A tryptophan, in a loop between a strand and a short helix, was the landmark of the chosen site on the target, a 4Fe-4S ferredoxin-type iron-sulphur binding domain from Syntrophomonadaceae. Every structure and binding outcome described here was computed, not measured.

Target: MKVVAWTEYCLGCGLCEIYCAAQHDGYNGNVLKIFKKGRPMHRSRLLKAEQGTWLNTCMHCTHAPCINGCISGAIKRDPNGIVYVDYERCVGCYSCVMLCPHGHVRPWSERHQVLKCDLCRDTGLPSCVANCPNGALQLVD

Starting minibinder: GPLPPPLLALADDGRLVQVPVRKDGTVHVEVLDANNRPVRPKEALPPNSTEADVRELLASRGVDLSRFRKIPLRQ

The two are predicted to dock like this:
Amino acid sequence: MKVVAWTEYCLGCGLCEIYCAAQHDGYNGNVLKIFKKGRPMHRSRLLKAEQGTWLNTCMHCTHAPCINGCISGAIKRDPNGIVYVDYERCVGCYSCVMLCPHGHVRPWSERHQVLKCDLCRDTGLPSCVANCPNGALQLVD
Amino acid sequence: GPLPPPLLALADDGRLVQVPVRKDGTVHVEVLDANNRPVRPKEALPPNSTEADVRELLASRGVDLSRFRKIPLRQ
């Protein structure tokens, strides 16, 4: 499973990043709380290029280099094939950041851990998809 | 004949084929990498081009659309 982006439908508004940040790390979807401690820490990142803007999301690779390189065993795959970080085990060595060929794992220096999309596996509906005003995002198997 | 529907197709390696709906009816075909960056220039087909026309164009560029999984339109 992954979220795919229609480049021509994207408005560039950034709501997907805001709701992504709000869905994690104890905010429980509360977008008002994510700004109290500085910038939002979204897992997926809006990219800009000559051809437009789009949300760049983890592809949850079948042969995930981030799983194979994670020395603490923090990066796991669930029964639905979703690759996620167990933040109780993540020690912030950044091996997964360096090993991902797509740049889908980023450093989270403030917490000494990593930022990676988990498809909002706790709710079953990615918050970025649910909150895109122009339908530019789609969860696909 | 009927207008082609928008097409979205995904390969296991993360490459993506997109054929968005355009207001003027032109049919644009994009092949993108796992980060939605074009791997080749965007190409256009005449209005009323079909999925078969898209497949033939991609084949002539060395892209076999049968290796991509078609994604159902949002419904």
């Amino acid at each position: 499973m992954k979220v795919v982006a229609w480049t021509e439908y994207c408005l560039g508004c950034g709501l997907c990043e805001i709701y992504c940040a709000a869905q994690h790390d104890g905010y429980n979807g509360n977008v008002l709380k994510i700004f109290k401690k500085g910038r939002p820490m979204h897992r997926s990142r809006l990219l800009k290029a000559e051809q437009g803007t789009w949300l760049n999301t983890c592809m949850h690779c079948t042969h995930a280099p981030c799983i194979n390189g994670c020395i603490s065993g923090a990066i796991k795959r669930d029964p639905n094939g979703i690759v996620y970080v167990d933040y109780e085990r993540c020690v912030g060595c950044y091996s997964c950041v360096m090993l991902c060929p797509h740049g889908h794992v980023r450093p989270w220096s403030e917490r000494h851990q990593v930022l990676k999309c988990d498809l909002c596996r706790d709710t079953g509906l990615p918050s970025c998809v649910a909150n895109c005003p122009n339908g530019a995002l789609q969860l696909v198997d | 004949g009927p207008l082609p529907p928008p097409l979205l197709a995904l390969a296991d390696d993360g490459r993506l084929v997109q054929v968005p709906v355009r207001k003027d009816g032109t049919v644009h075909v994009e092949v993108l990498d796992a980060n939605n960056r074009p791997v080749r220039p965007k190409e256009a087909l005449p209005p009323n081009s079909t999925e078969a026309d898209v497949r033939e164009l991609l084949a002539s560029r060395g892209v076999d659309l049968s290796r991509f999984r078609k994604i159902p339109l949002r419904q």

Each step edited the best design so far and was judged against it. Residues belong to the binder unless assigned to the target.

## Step 1

P20→Y and A34→F enlarged two loop residues. P20 had rested on target W6, E8 and Y9, and A34 on target H102. The variant was predicted to be less able to bind and was dropped. It had no reliable pose; either ring may have crowded a close fit.

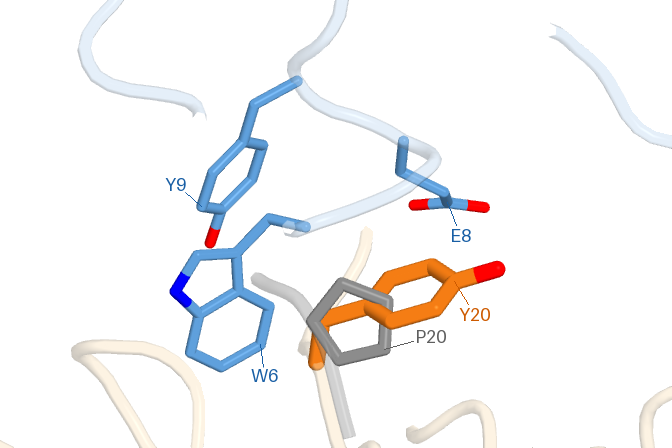
P20→Y overlaid on the earlier pose by target W6, E8 and Y9, with the old side chain gray, the new orange and the target blue. These views use one predicted model apiece and draw its polar contacts as dashes; the text goes by what most predictions agree on, which may be fewer bonds.

## Step 2

L8→A shortened a strand residue lying on target V4 and W6, while L32→W enlarged one grazing target T7. With these edits, predicted association improved greatly, and both were kept.

A8 still touched target W6, and W32 covered target A5, T7 and W54. The binder shifted, bringing E30 against target T7 and rearranging the hydrogen bonds of N35 and N36. The broad indole plausibly filled space that the leucine could not, though neither edit was tested alone.

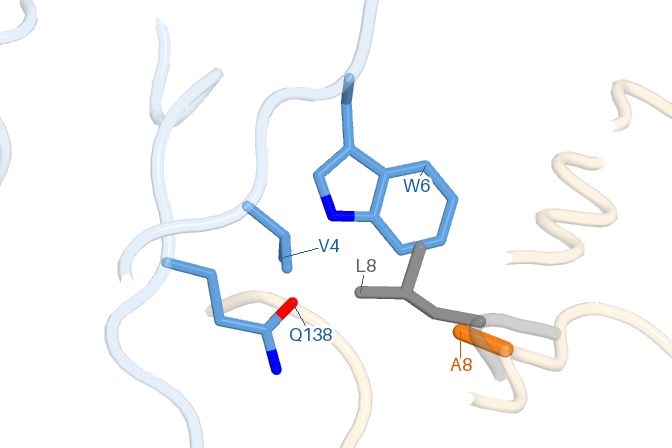
L8→A with target V4, W6 and Q138.

## Step 3

R22→W, N36→S and R37→H altered loop residues that had, respectively, formed a salt bridge with target E8, hydrogen-bonded to target N56 and leaned on target W54. For predicted binding, the trio was strongly detrimental and was discarded. No dependable pose emerged, perhaps because tryptophan cannot pair charges and serine has little reach.

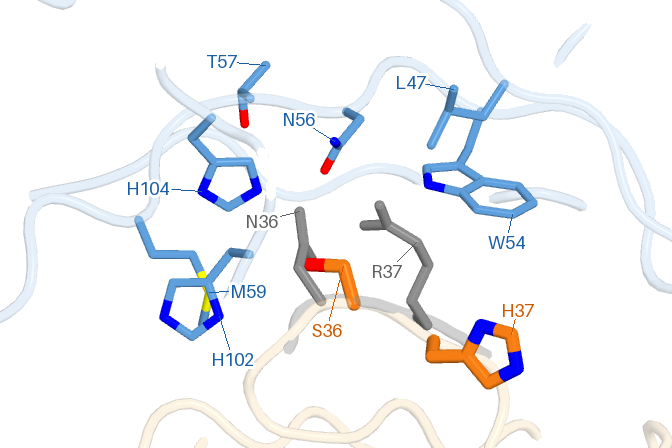
N36→S and R37→H overlaid on the earlier pose, near target W54, N56 and H102.

## Step 4

A8→S added a hydroxyl beside target W6, and R74→G removed a loop side chain spanning target W6, Y9 and Q138. Afterwards, predicted affinity was much lower, and neither edit stayed. The pose was uncertain, but both edits probably weakened nonpolar cover of the target's tryptophan.

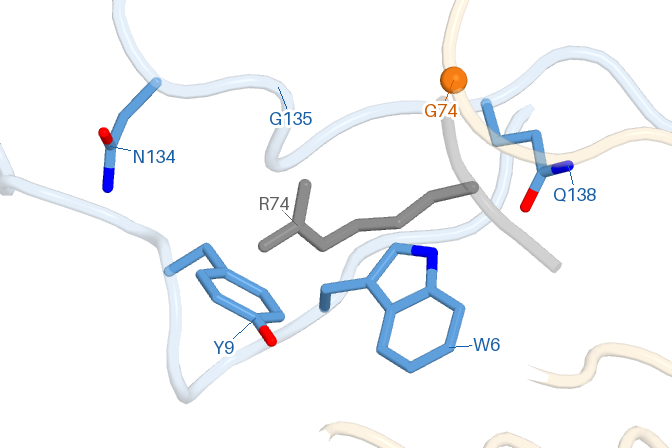
R74→G with target W6, Y9 and Q138.

## Step 5

A9→F, in a strand, and H28→F, in a loop, changed residues without steady target contacts. L73→I changed one that skimmed target W6 and Q138. The edits boosted predicted affinity and were carried forward.

Only F28 reached the target, brushing its E8. Elsewhere P6 met target W6 and K42 bonded to the backbone of target Q51, while R74 left target W6 and other contacts lapsed. These changes did not clearly explain the gain.

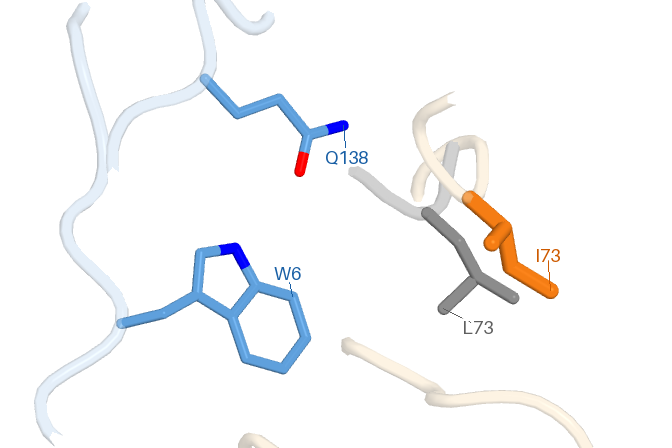
L73→I with target W6 and Q138.

## Step 6

L7→I reshaped a strand residue grazing target W6, and R22→M replaced the salt-bridge partner of target E8. The computed call was far worse, so the pair was rejected. No convincing pose formed. Methionine, like tryptophan earlier, lacks a charge, suggesting that the salt bridge mattered.

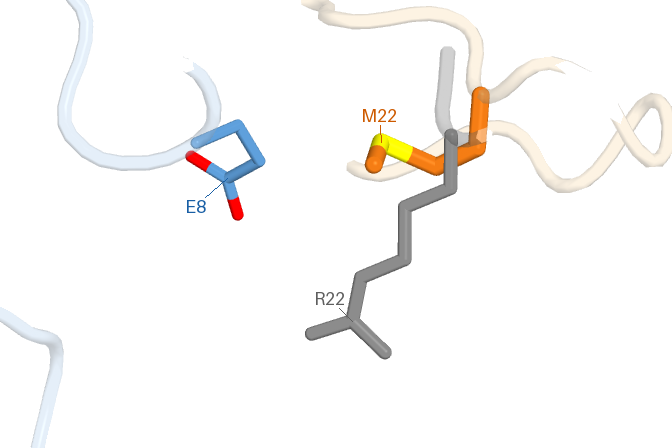
R22→M with target E8.

## Step 7

Q18→A and E30→L changed two strand residues. Q18 had hydrogen-bonded to the backbone of target A5 and lain against target W6; E30 had hydrogen-bonded to target T7. The variant was expected to bind far less well and was set aside. Its placement was unresolved, and neither new side chain could have supplied those bonds.

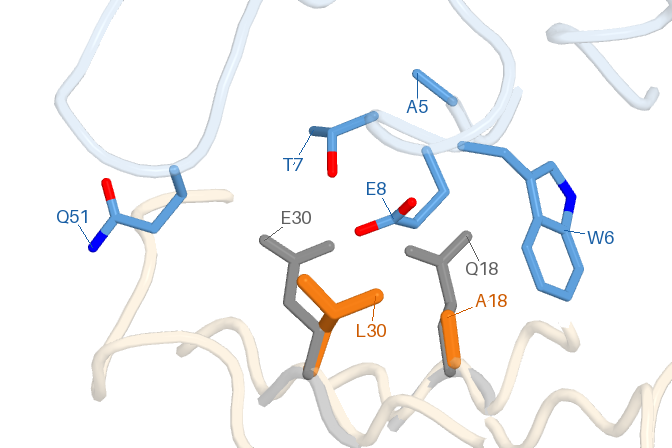
Q18→A and E30→L overlaid on the earlier pose, near target A5, W6 and T7.

## Step 8

P38→D replaced a loop proline resting on target Q51 and W54, and R74→T shortened a residue by then only brushing target Q138. With these edits, modelled association deteriorated sharply, and both were dropped. There was no trustworthy pose. Aspartate may have suited the aromatic surface poorly and loosened the loop.

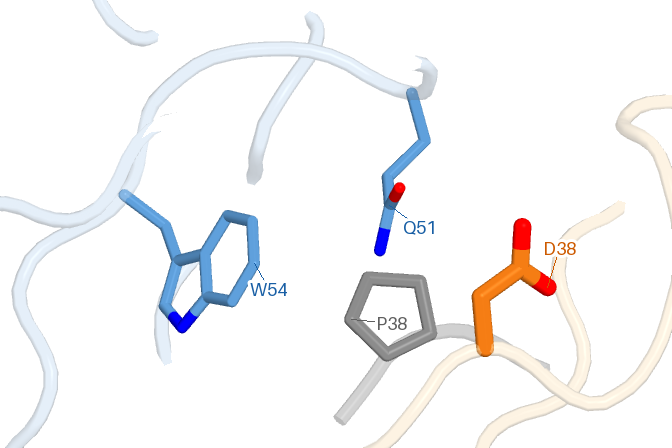
P38→D with target Q51 and W54.

## Step 9

L7→F and A34→E enlarged residues at the margins, L7 near target W6 and A34 near target M59 and H102. As far as predicted binding went, this was very harmful, and neither was retained.

F7 still only grazed target W6. E34's backbone and N35 bonded to target H102, but R37 lost its bond to that residue's backbone, and K42 lost its bonds to target T7 and Q51. The new bonds apparently did not make up for the old.

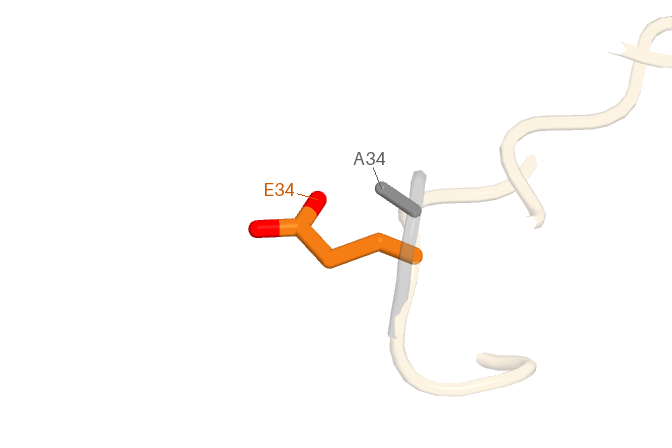
A34→E, with no target residue close enough to draw.

## Step 10

L16→F changed a strand residue lying on target V4, and P38→I replaced the proline against target Q51 and W54. After these edits, computed affinity was far lower, and they were abandoned. No pose was credible. Since isoleucine is nonpolar, proline's shape may have mattered, though F16 could have been responsible.

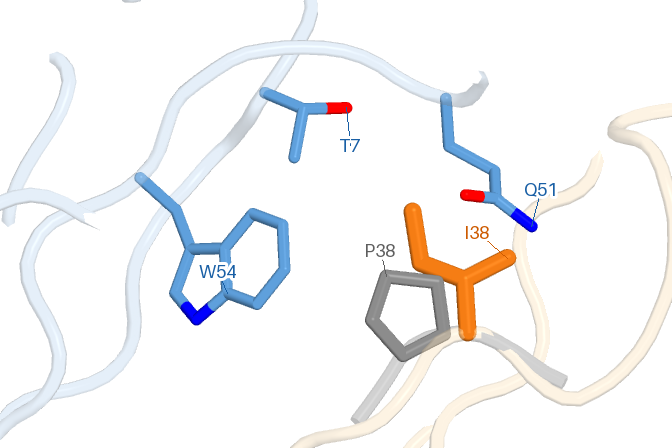
P38→I overlaid on the earlier pose, near target T7, Q51 and W54.

## Step 11

V19→T made a strand residue grazing target W6 more polar. N36→S shortened the residue bonded to target N56 and resting on target M59. The edits severely compromised predicted affinity and were not kept.

T19 still grazed target W6, but S36 merely brushed target K2, and R37 and K42 lost bonds to the target's backbone. Serine was probably too short to hold the loop in place.

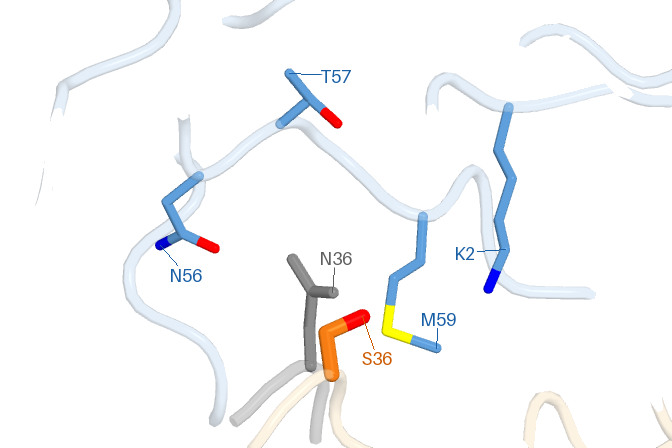
N36→S with target K2, N56 and M59.

## Step 12

Q18→L removed the amide bonded to target A5, and P72→L replaced a loop residue whose backbone bonded to target Q138. The predicted verdict was much worse, and the pair was discarded.

L18 lay on target V4 and W6, while L72 only skimmed target V140. R74 gained a salt bridge to target D141, but both original hydrogen bonds vanished, as did others from R37 and K42. Extra packing seemed a poor substitute for directional bonds.

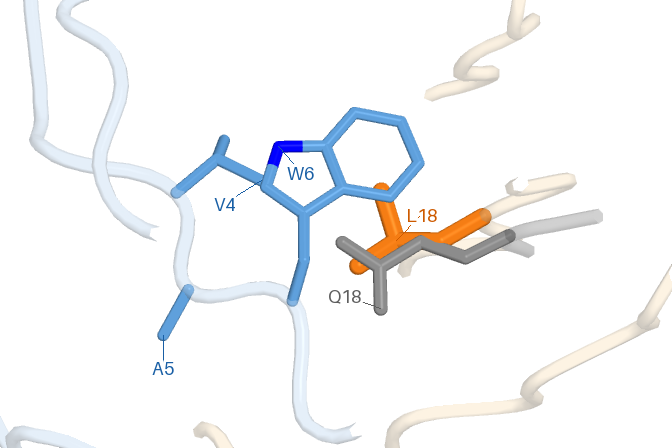
Q18→L with target V4, A5 and W6.

## Step 13

Q18→A again trimmed the partner of target A5 and W6, while F28→H restored histidine where phenylalanine brushed target E8. The variant was thought far less able to bind and was rejected. It lacked a settled pose. Every replacement of Q18 had fared badly, implicating its amide, although always alongside another edit.

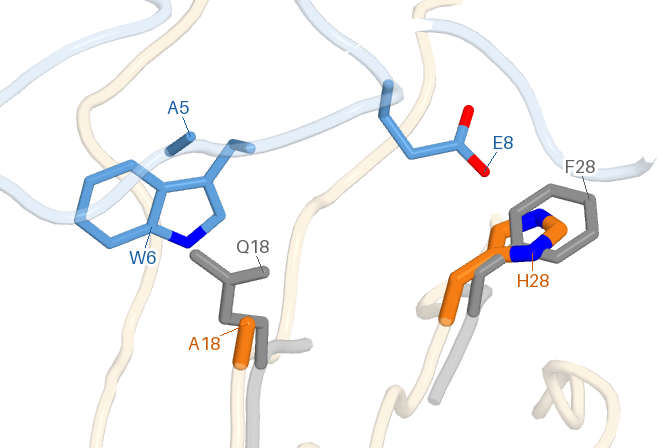
Q18→A and F28→H with target A5, W6 and E8.

## Step 14

N36→L and P72→Y changed the hydrogen-bond partners of target N56 and Q138. K42→R changed a loop lysine bonded to target T7, E8 and Q51. With all three, predicted association fell steeply, and none stayed. No firm pose was found. Leucine cannot hydrogen-bond through its side chain, but any of the edits might have been to blame.

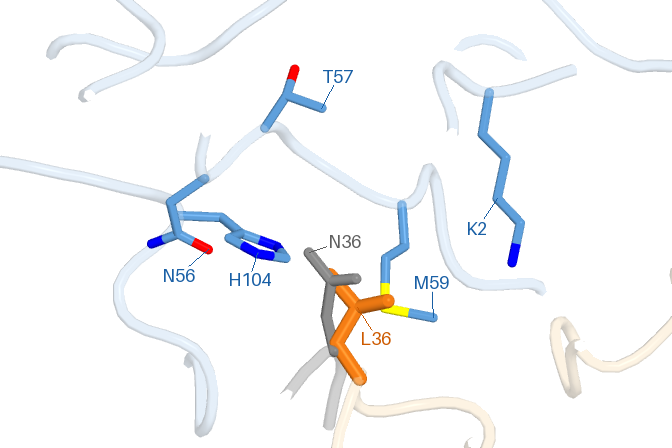
N36→L with target N56, T57 and M59.

## Step 15

A8→V added bulk against target W6, and V21→I enlarged a loop residue just touching target Y9. For modelled binding, the pair was highly detrimental and was dropped. The pose was indeterminate; branched valine may have fitted poorly beside the target's tryptophan.

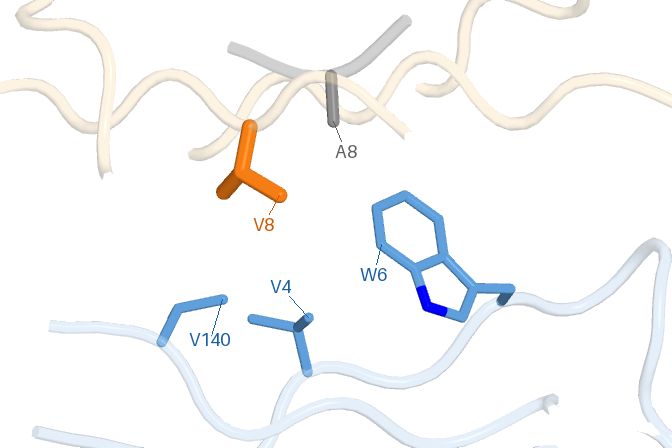
A8→V with target V4, W6 and V140.

## Step 16

I73→Q changed a loop residue with no steady contact, and R74→H replaced the arginine brushing target Q138. After these edits, predicted affinity was higher, and both were kept.

Q73 only grazed target Q138, but H74 nestled against target W6, Y9, G135 and Q138 and hydrogen-bonded to the G135 backbone. A compact polar ring plausibly fitted better than flexible arginine while offering a surface that glycine and threonine lacked. Q73 may also have contributed.

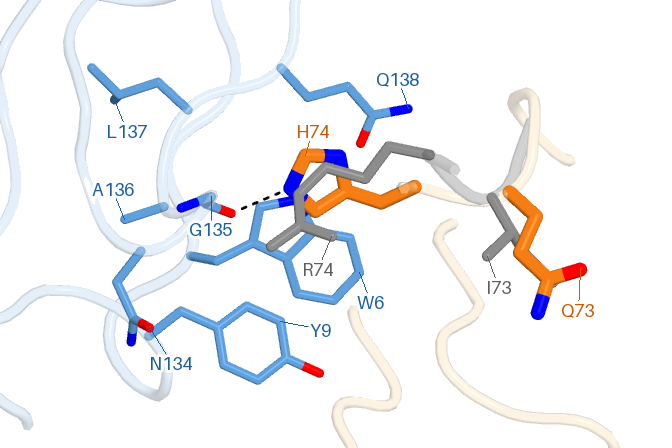
R74→H and I73→Q with target W6, Y9, G135 and Q138.

## Step 17

L16→F enlarged the residue on target V4, and K42→R replaced the lysine bonded to target T7 and E8. The edits badly compromised expected affinity and were rejected. No reliable pose remained. Arginine preserves charge, so size or geometry may have mattered at either position.

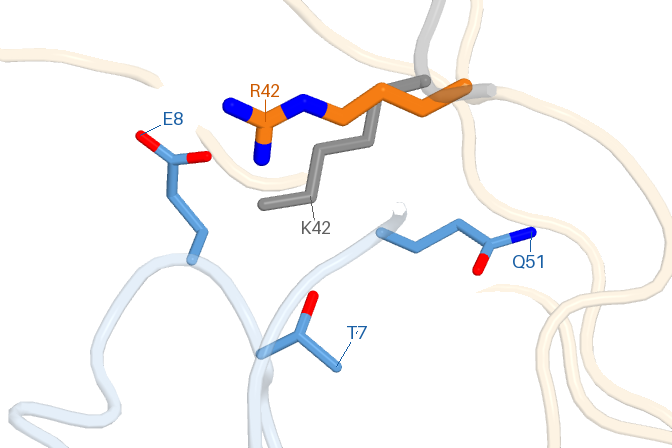
K42→R overlaid on the earlier pose, near target T7, E8 and Q51.

## The final design

The best design came from step 16 and carried L8→A, A9→F, H28→F, L32→W, L73→Q and R74→H. It was predicted to bind far better than the start, with a confidently modelled interface.

Final sequence: GPLPPPLAFLADDGRLVQVPVRKDGTVFVEVWDANNRPVRPKEALPPNSTEADVRELLASRGVDLSRFRKIPQHQ

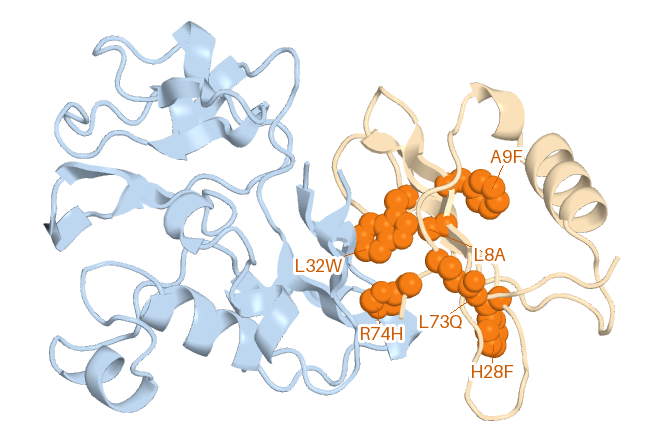
The final complex, with the target pale blue, the binder pale orange and side chains differing from the start as orange spheres.

The predictions favored surrounding target W6 with compact, closely fitting residues: P6, A8, P20 and H74. They also favored broad W32 and rigid P38 against target W54, and leucine at 16 against target V4. Around this packing, the preferred polar partners were Q18 for the backbone of target A5, E30 and K42 for target T7, positively charged R22 and K42 for target E8, and N36 for target N56. Backbone-directed bonds from R37, P72 and H74 secured the edges.

Since edits always came in groups, these individual preferences remain inferences. The predictions argued against trading hydrogen bonds or the salt bridge for nonpolar bulk, replacing interface prolines, cutting position 74 down to a small residue, or assuming that arginine could stand in for lysine.